Antibody variants against the THUMP domain of a tRNA sulfurtransferase

An arginine projects from a helix in the THUMP domain of the Shewanella putrefaciens tRNA sulfurtransferase, our target. It offers a binder both a charged tip for hydrogen bonding and a long carbon stem for packing. Nearby, a loop presents a leucine and a lysine.

Target sequence: QAFGERLACIPGIAHVVQVDEYSFESVDDIYQQALPVYRDQIAGKTFCVRVKRTGDHDFNSIDVERYVGGGLNQFTDAIGVRLKNPDVTVNLEIDRDKLYMVTKR

Starting antibody Fv: VH: QITLKESGPTLVKPTQTLTLTCTFSGFSLSSFGLGVSWIRQPPGKALEWLASIEWDDEKYNNPSLKSRLTVTKDTSKNQVVLTMTNMDPVDTATYYCARAIFFGDKIYFFDIWGQGTLVTVSS VL: DIQMTQSPSSLSTSVGDRVTITCRASQDIEDNLAWYQQKPGKAPKLLIYAADDLDSGVASRFSGSGSGTDFTFTISSLQPEDVATYFCQQSLSFPLTFGQGTKLEIK

Predicted starting complex, target first:
Amino acid sequence: QAFGERLACIPGIAHVVQVDEYSFESVDDIYQQALPVYRDQIAGKTFCVRVKRTGDHDFNSIDVERYVGGGLNQFTDAIGVRLKNPDVTVNLEIDRDKLYMVTKR
Amino acid sequence: QITLKESGPTLVKPTQTLTLTCTFSGFSLSSFGLGVSWIRQPPGKALEWLASIEWDDEKYNNPSLKSRLTVTKDTSKNQVVLTMTNMDPVDTATYYCARAIFFGDKIYFFDIWGQGTLVTVSS
Amino acid sequence: DIQMTQSPSSLSTSVGDRVTITCRASQDIEDNLAWYQQKPGKAPKLLIYAADDLDSGVASRFSGSGSGTDFTFTISSLQPEDVATYFCQQSLSFPLTFGQGTKLEIK
């Protein structure tokens, strides 16, 4: 569940968007938070997960991208993962123990 | 911290069967999108992929080695085992296990490698 | 099987120089290419995956480019610690295959 809302500019977007903040304790928590946000957006489409990460963690960005991408690919109606020119980019911003995702455009 | 380590005999006679164990920590092979692969490198030569086993128990062997290779895993012990039959002096190499990262249904790369173990095949 | 051909096989150059290594695939592999660094007596280390994505913690002087069959690995300014053999690897299809390597030395 989101714990807060933020307004942010995202590269390639010419307007302010809503960014929700989430808490997590594990990479699986990150996946569980991302699933409801992205499930419908990636249905019938290709996607990739991209992570911007700040802080010291027991995982690297590839672990998050792999784990979340694998779960979304397996448990949604997405066509598959494409690292180049995907239909949807799942952007995850991680700052210490907080996760940020765009939820409204 | 993610680590992998190869263990097994360092000297094998021709025709014998080699069994190598990869013991890893810092990740679980039951986690989506992970695999463990065996790669070897003869002294001074290129790397050669041997076999892979994935989180969902899918297995792949290098066809150039035909049925000589068997790869298995024990997720509870964080171990992957390579068995290679009918060893020959040309099989002398450093054997590595490595963590494979899968995006979708493909292996893309090996992000963490063990230190390797030299296996010499001679009389 | 997809064959990966690297050139040059060896290269000797000076600290600060730009280094370029190429890798050619025997068929279209899209962007399914990784680059590894291997120092003497050590295991390979991943530098770049998906042709141009730097692995976490890899110095920004390393870069990759290309798609299809022709790929380039670049060190923008060679440092003494970059002495190593560099390998490309394709992952489009099994068997996974590596280039034969490029040995990089300092003059």

The structures and effects described here all come from comparing computed models, and none is measured. Antibody residues carry H: or L: for the heavy or light chain, and residues without a prefix belong to the target. Numbering runs sequentially along each chain, following no antibody scheme.

In the starting model the arginine, Arg66, hydrogen bonds to H:Ser31 and the backbone of H:Phe32, while H:Leu34, H:Ile101 and H:Phe103 lie against it. Light-chain aspartates meet Lys84 in the loop. Each round compares a variant with the template, meaning the best design so far.

Round 1 tests H:p.Phe32Leu, and predicted affinity is about the same. In this CDR-H1 position, leucine rests on Gly70 just as phenylalanine does. The hydrogen bond to Arg66 also survives, since it uses the antibody's backbone. A smaller hydrophobic side chain seems adequate in this pose, but the template keeps phenylalanine.

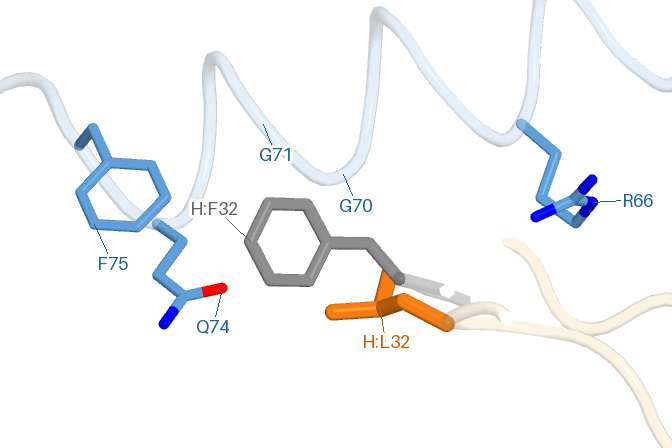
H:p.Phe32Leu beside Arg66, Gly70 and Phe75, with the old side chain gray, the new one orange and target residues blue. Dashes in these pictures mark polar contacts in a single prediction; the text follows the consensus of the predictions, so the two can differ.

In round 2, H:p.Ser31Gln + H:p.Phe109Trp is computed to be probably unfavorable. The original serine bonds to Arg66, and the CDR-H3 phenylalanine lies against Ile62. Both replacements are larger and may crowd the interface, but the variant cannot be placed reliably, and neither mutation can be blamed alone.

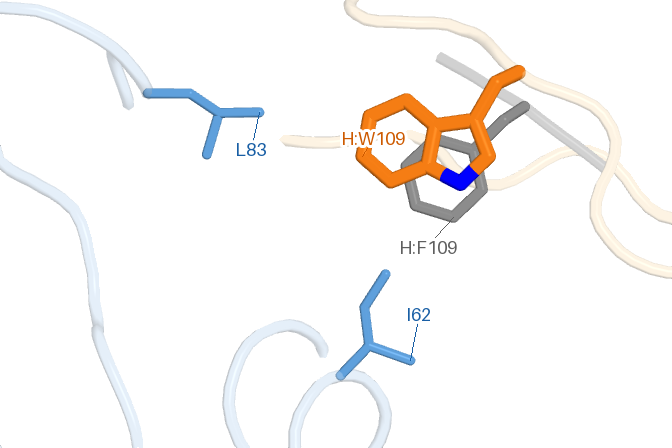
H:p.Phe109Trp with target residues Ile62 and Leu83.

Round 3 brings H:p.Ile101Trp, which is predicted to destabilize the complex. The isoleucine in CDR-H3 touches both Ile62 and Arg66. With tryptophan the model settles on no trustworthy arrangement. A reasonable inference is that a broad, rigid indole does not fit the space occupied by a compact branched side chain.

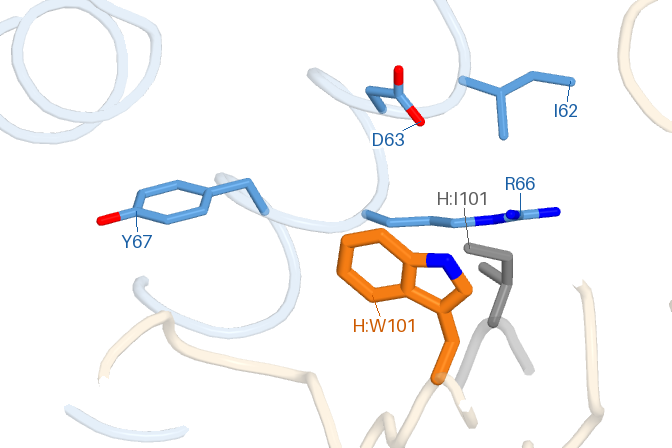
H:p.Ile101Trp among Ile62, Asp63, Arg66 and Tyr67.

With H:p.Ser31Tyr + H:p.Gly33Glu in round 4, predicted affinity is lower. In the template, the serine bonds to Arg66 and the glycine only grazes it. Glutamate might seem a natural partner for arginine, but both mutations add bulk to CDR-H1, and replacing glycine also restricts the backbone. The new pose is too uncertain to separate these possibilities.

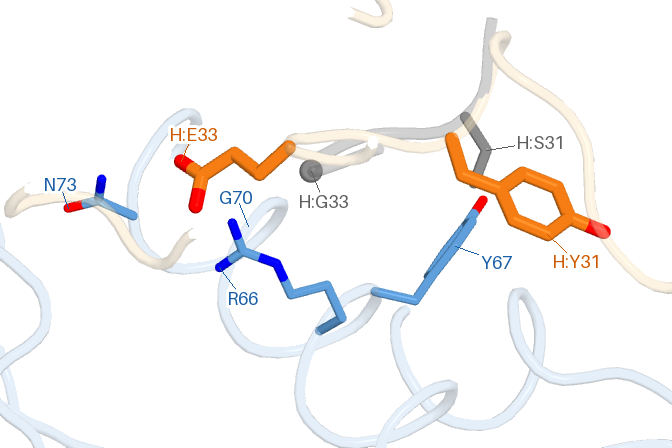
H:p.Ser31Tyr + H:p.Gly33Glu near Arg66, Tyr67, Gly70 and Asn73.

Round 5, L:p.Asp53Tyr, is computed to be roughly neutral. The CDR-L2 aspartate forms salt bridges with Arg50 and Lys84. Tyrosine gives these up, lying instead against Arg50 and Leu83 and hydrogen bonding to the Leu83 backbone. The new contacts apparently offset the lost charge pairs, and the starting design remains the template.

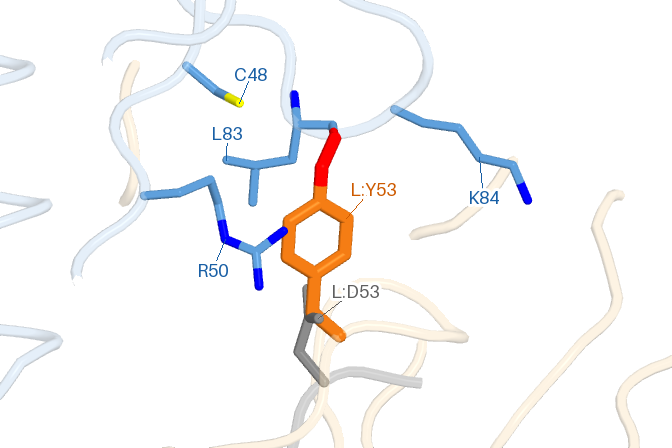
L:p.Asp53Tyr with Arg50, Leu83 and Lys84.

Round 6 tests L:p.Asp31Glu, and predicted affinity is higher. This CDR-L1 residue lies against Lys84 both before and after, so the contacts do not explain the gain. Glutamate keeps the charge and adds a methylene, which may let it meet the lysine more comfortably. The mutation enters the template.

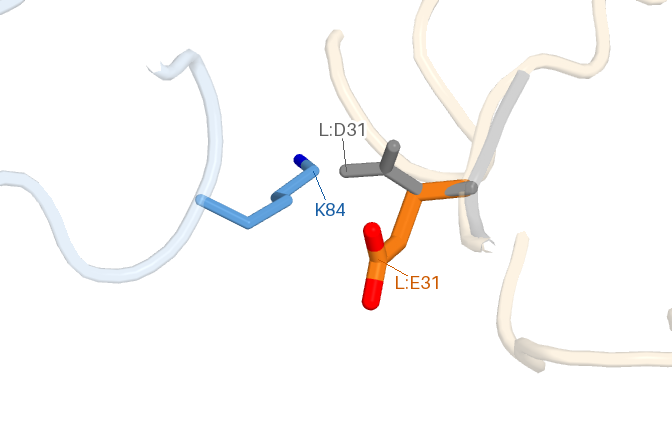
L:p.Asp31Glu beside the target's Lys84.

In round 7, H:p.Ile101Glu is predicted to destabilize the complex severely. It removes the hydrocarbon that meets Ile62 and Arg66, and no dependable pose emerges. Burying a carboxylate is costly, even near an arginine. Together with the tryptophan result, this suggests that the position needs a side chain both nonpolar and modest in size.

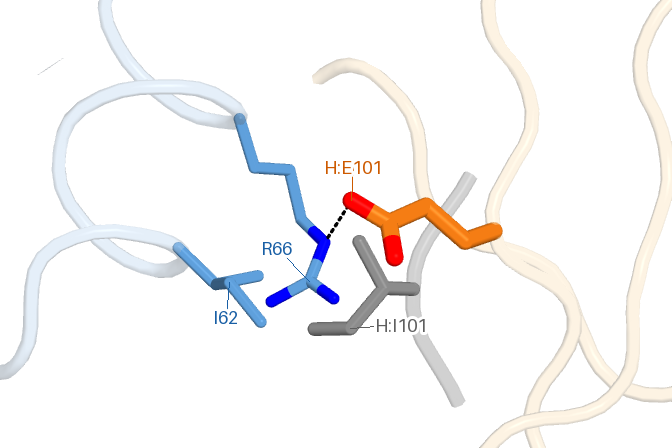
H:p.Ile101Glu with Ile62 and Arg66.

Round 8 combines H:p.Gly33Trp + H:p.Asp111Trp and is computed to be strongly unfavorable. The glycine sits at the edge of contact with Arg66, while the CDR-H3 aspartate hydrogen bonds to Asn60. Tryptophans could crowd the helix or distort the antibody's own loops, but the variant's placement is unreliable and their separate effects are unknown.

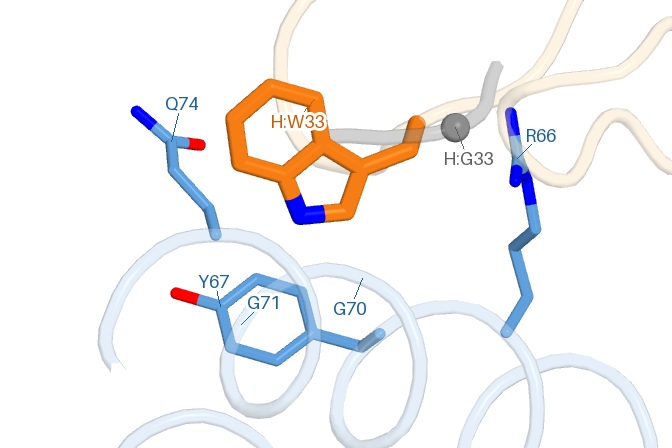
H:p.Gly33Trp near Arg66, Tyr67, Gly70, Gly71 and Gln74.

For L:p.Glu31Trp in round 9, predicted affinity is essentially unchanged. Tryptophan keeps the contact with Lys84 and extends to Leu83. That an uncharged ring matches glutamate, while the shorter aspartate falls behind, suggests that reach matters more than charge here. The template retains glutamate.

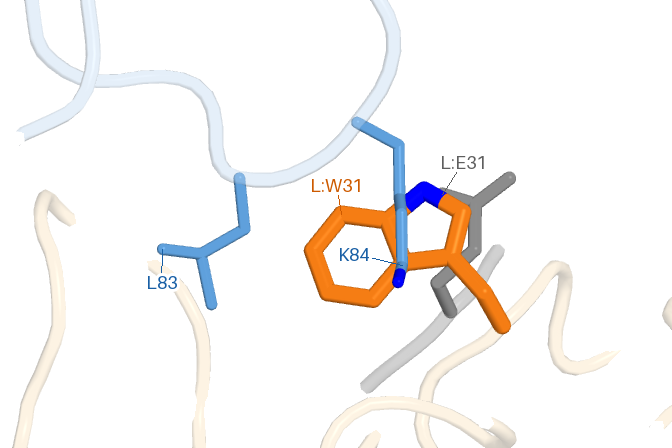
L:p.Glu31Trp beside Leu83 and Lys84.

Round 10 tries H:p.Ser31Asp, which is predicted to leave stability about where it is. The serine's hydrogen bond to Arg66 disappears, and aspartate makes only glancing contact with that residue. Attraction between the opposite charges may compensate for the lost bond. Serine stays in the template.

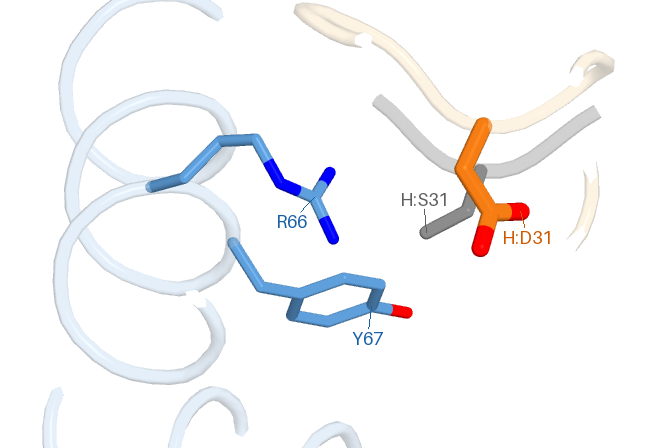
H:p.Ser31Asp with Arg66 and Tyr67.

In round 11, H:p.Asp56Asn + H:p.Asp105Asn is computed to be strongly favorable. Neither aspartate has a lasting contact with the target. Afterward, H:Asn56 in CDR-H2 hydrogen bonds to Gln74, while H:Asn105 in CDR-H3 rests on Gly80 and bonds to the Val81 backbone. Asparagine has nearly the shape of aspartate, but it is neutral and can donate hydrogen bonds, which plausibly suits these uncharged partners.

The antibody also shifts, bringing H:Phe32 against the target's Tyr31 and Tyr67, and H:Trp55 against Gln74. It gives up the salt bridge from H:Arg99 to Asp63 and the bond from the L:Ala50 backbone to Lys84. The credit belongs to the pair, and both mutations join the template.

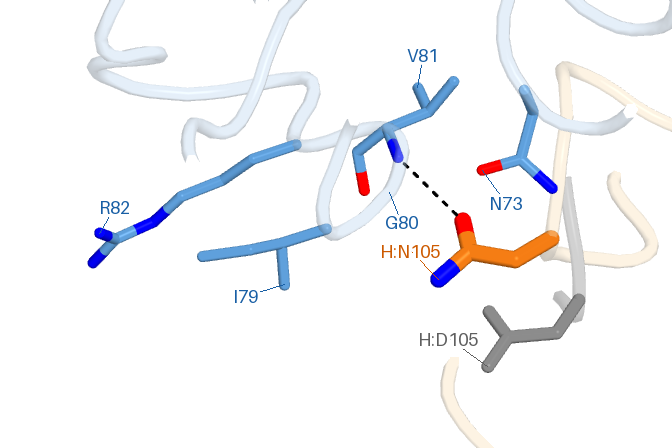
H:p.Asp105Asn near Asn73, Gly80, Val81 and Arg82.

Round 12 tests H:p.Phe32Lys + L:p.Glu31Met, and predicted affinity is much lower. The phenylalanine now sits among the target's Tyr31, Tyr67, Gly71 and Phe75. Lysine keeps the backbone bond to Arg66 and most of this packing, but loses Phe75, while H:Trp55 and H:Asn56 lose their hold on Gln74. Methionine lies against Lys84, which the glutamate only brushes in this pose. A charge in the aromatic cluster is a plausible cause, although the pair does not isolate it.

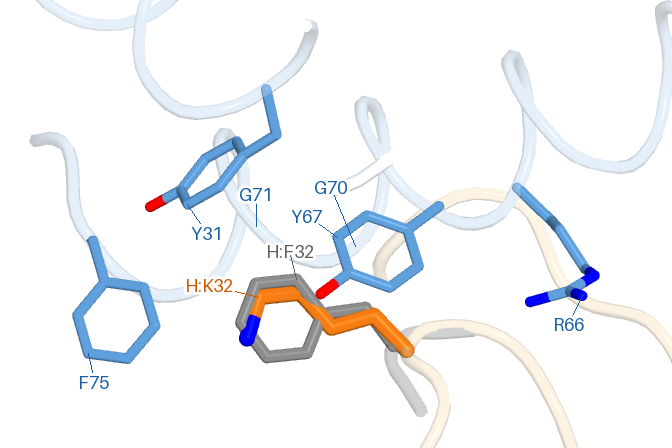
H:p.Phe32Lys among the target's Tyr31, Arg66, Tyr67, Gly71 and Phe75.

Round 13, H:p.Gly104Thr + H:p.Asn105Gln, is predicted to destabilize the complex greatly. The glycine skims Gly69, Gly70, Asn73 and Val81, whereas threonine stays near only Asn73 and Val81. Glutamine loses the asparagine's contact with Gly80 and its bond to the Val81 backbone. The antibody moves, recovering the Asp63 salt bridge but drawing H:Phe32 away from the target's tyrosines. This part of CDR-H3 seems to have little room for extra atoms.

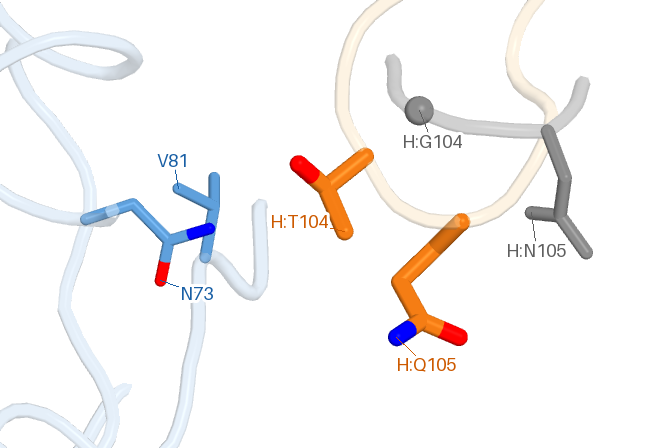
H:p.Gly104Thr + H:p.Asn105Gln near Asn73 and Val81, with the old binder laid onto the new pose.

With H:p.Ser31Thr + L:p.Glu31Asp in round 14, predicted affinity is far lower. Threonine adds a methyl beside the hydroxyl that bonds to Arg66, and aspartate shortens a side chain that only just reaches Leu83 and Lys84. Both look conservative, yet the variant has no credible pose, so contacts cannot explain the size of the loss.

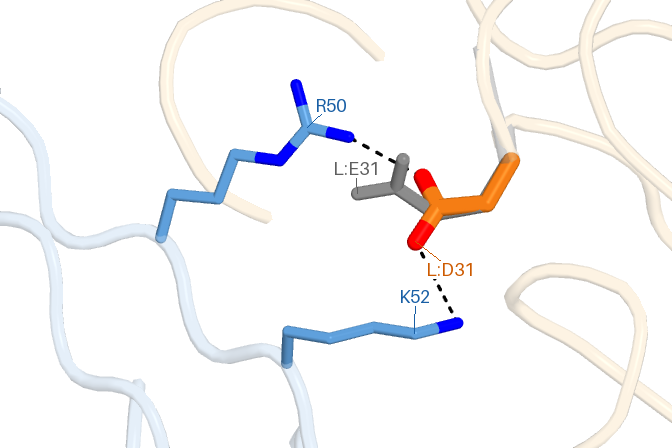
L:p.Glu31Asp with Arg50 and Lys52, the old binder superimposed on the new pose.

Round 15 introduces H:p.Phe103Tyr, computed to be strongly unfavorable. The CDR-H3 phenylalanine covers Ile62, Glu65 and Arg66. Tyrosine leaves Ile62 and reaches Val81 and Leu83, and the hydrogen bonds from H:Asn56 to Gln74 and H:Asn105 to Val81 both disappear. Accommodating one hydroxyl appears to displace the ring and disturb contacts well beyond it.

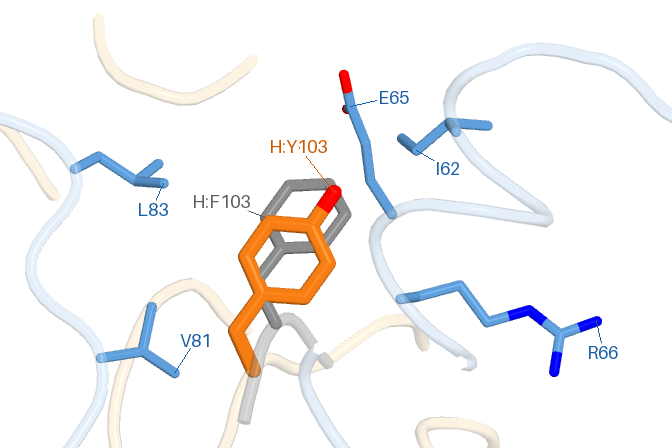
H:p.Phe103Tyr among Ile62, Glu65, Arg66, Val81 and Leu83.

In round 16, L:p.Asn32Tyr is predicted to stabilize the complex slightly. The CDR-L1 asparagine hardly reaches Leu83, whereas tyrosine settles against it. An aromatic face suits a leucine side chain, and covering a little more nonpolar surface would account for a small gain. The template takes the tyrosine.

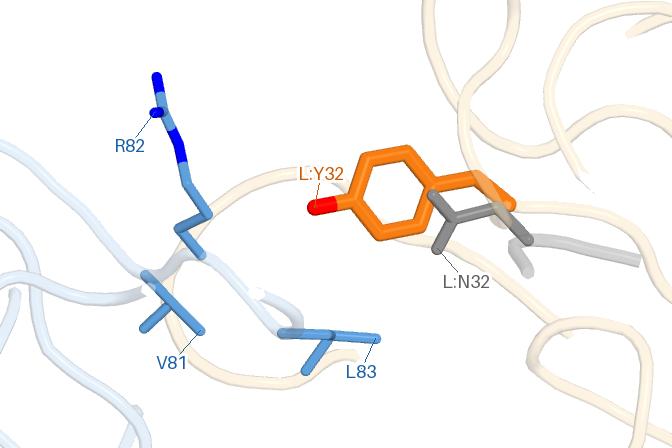
L:p.Asn32Tyr beside Val81, Arg82 and Leu83.

Round 17 applies H:p.Ser31Asp to the current template, and predicted affinity is lower. Aspartate replaces the hydrogen bond to Arg66 with a salt bridge and also touches Tyr67, while L:Glu31 loses its packing against Lys84. These contacts do not clearly explain the decline. The same mutation is neutral in round 10, so its effect appears to depend on the surrounding design.

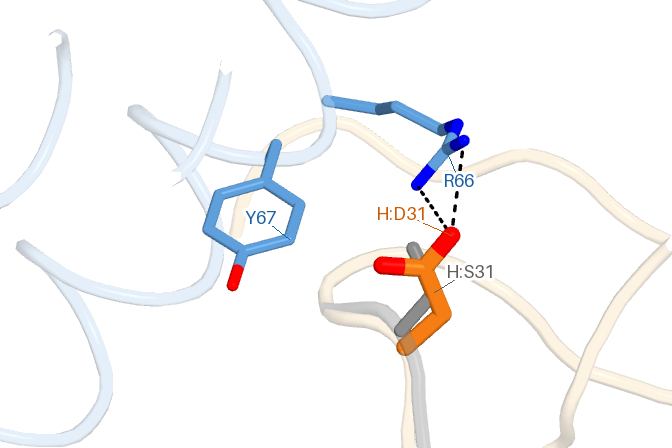
H:p.Ser31Asp next to Arg66 and Tyr67.

Round 18 tests H:p.Gly104Thr alone, and it is computed to be highly unfavorable. Threonine presses against Gly80 and Val81, where glycine makes only light contact with the surface. Meanwhile H:Trp55 trades its packing on Gln74 and Phe75 for a hydrogen bond to Gln74, and H:Asn56 loses its own bond there. The added side chain probably acts as a wedge. It causes a large predicted loss even without the glutamine of round 13.

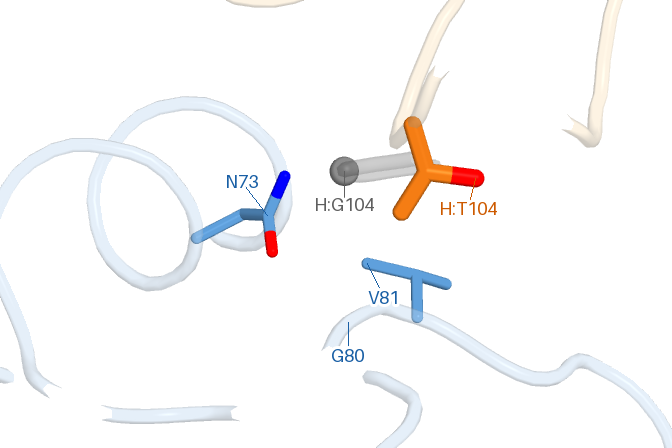
H:p.Gly104Thr near Asn73, Gly80 and Val81, with the old binder laid onto the new pose.

The best design overall is the template from round 16, carrying H:p.Asp56Asn + H:p.Asp105Asn + L:p.Asp31Glu + L:p.Asn32Tyr. Its predicted affinity is much higher than that of the start, and its interface is modelled with confidence.

Its sequence: VH: QITLKESGPTLVKPTQTLTLTCTFSGFSLSSFGLGVSWIRQPPGKALEWLASIEWNDEKYNNPSLKSRLTVTKDTSKNQVVLTMTNMDPVDTATYYCARAIFFGNKIYFFDIWGQGTLVTVSS VL: DIQMTQSPSSLSTSVGDRVTITCRASQDIEEYLAWYQQKPGKAPKLLIYAADDLDSGVASRFSGSGSGTDFTFTISSLQPEDVATYFCQQSLSFPLTFGQGTKLEIK

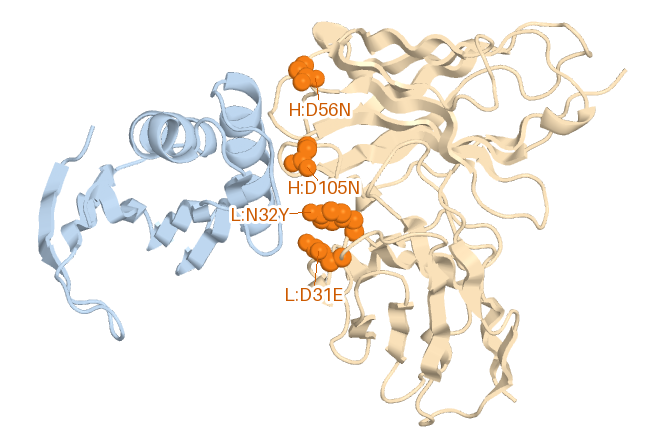
The whole final complex, with the target pale blue, the binder pale orange and side chains that differ from the start as orange spheres.

The predictions favor a binder that surrounds Arg66 with uncharged groups: hydrogen bonds from H:Ser31 and the H:Phe32 backbone, and nonpolar packing from H:Leu34, a compact H:Ile101 and H:Phe103. That last ring also covers Ile62, together with the framework residue L:Tyr49. Farther along the helix, the best model places H:Phe32 among the target's Tyr31, Tyr67 and Phe75, and H:Trp55 against Gln74 and Phe75.

Around this core, the predictions favor the neutral amides H:Asn56 and H:Asn105, tested as a pair, for bonding to Gln74 and the Val81 backbone, with H:Gly104 allowing a close approach. At Leu83 and Lys84 they favor side chains with enough reach, such as L:Glu31 and, more modestly, L:Tyr32. They argue against bulk or charge in place of H:Ile101, a hydroxyl on H:Phe103, threonine in place of H:Gly104 and, on evidence from paired mutations only, large residues in place of H:Gly33 or lysine in place of H:Phe32. Although Arg66 is positive, no variant that adds an acid beside it raises predicted affinity.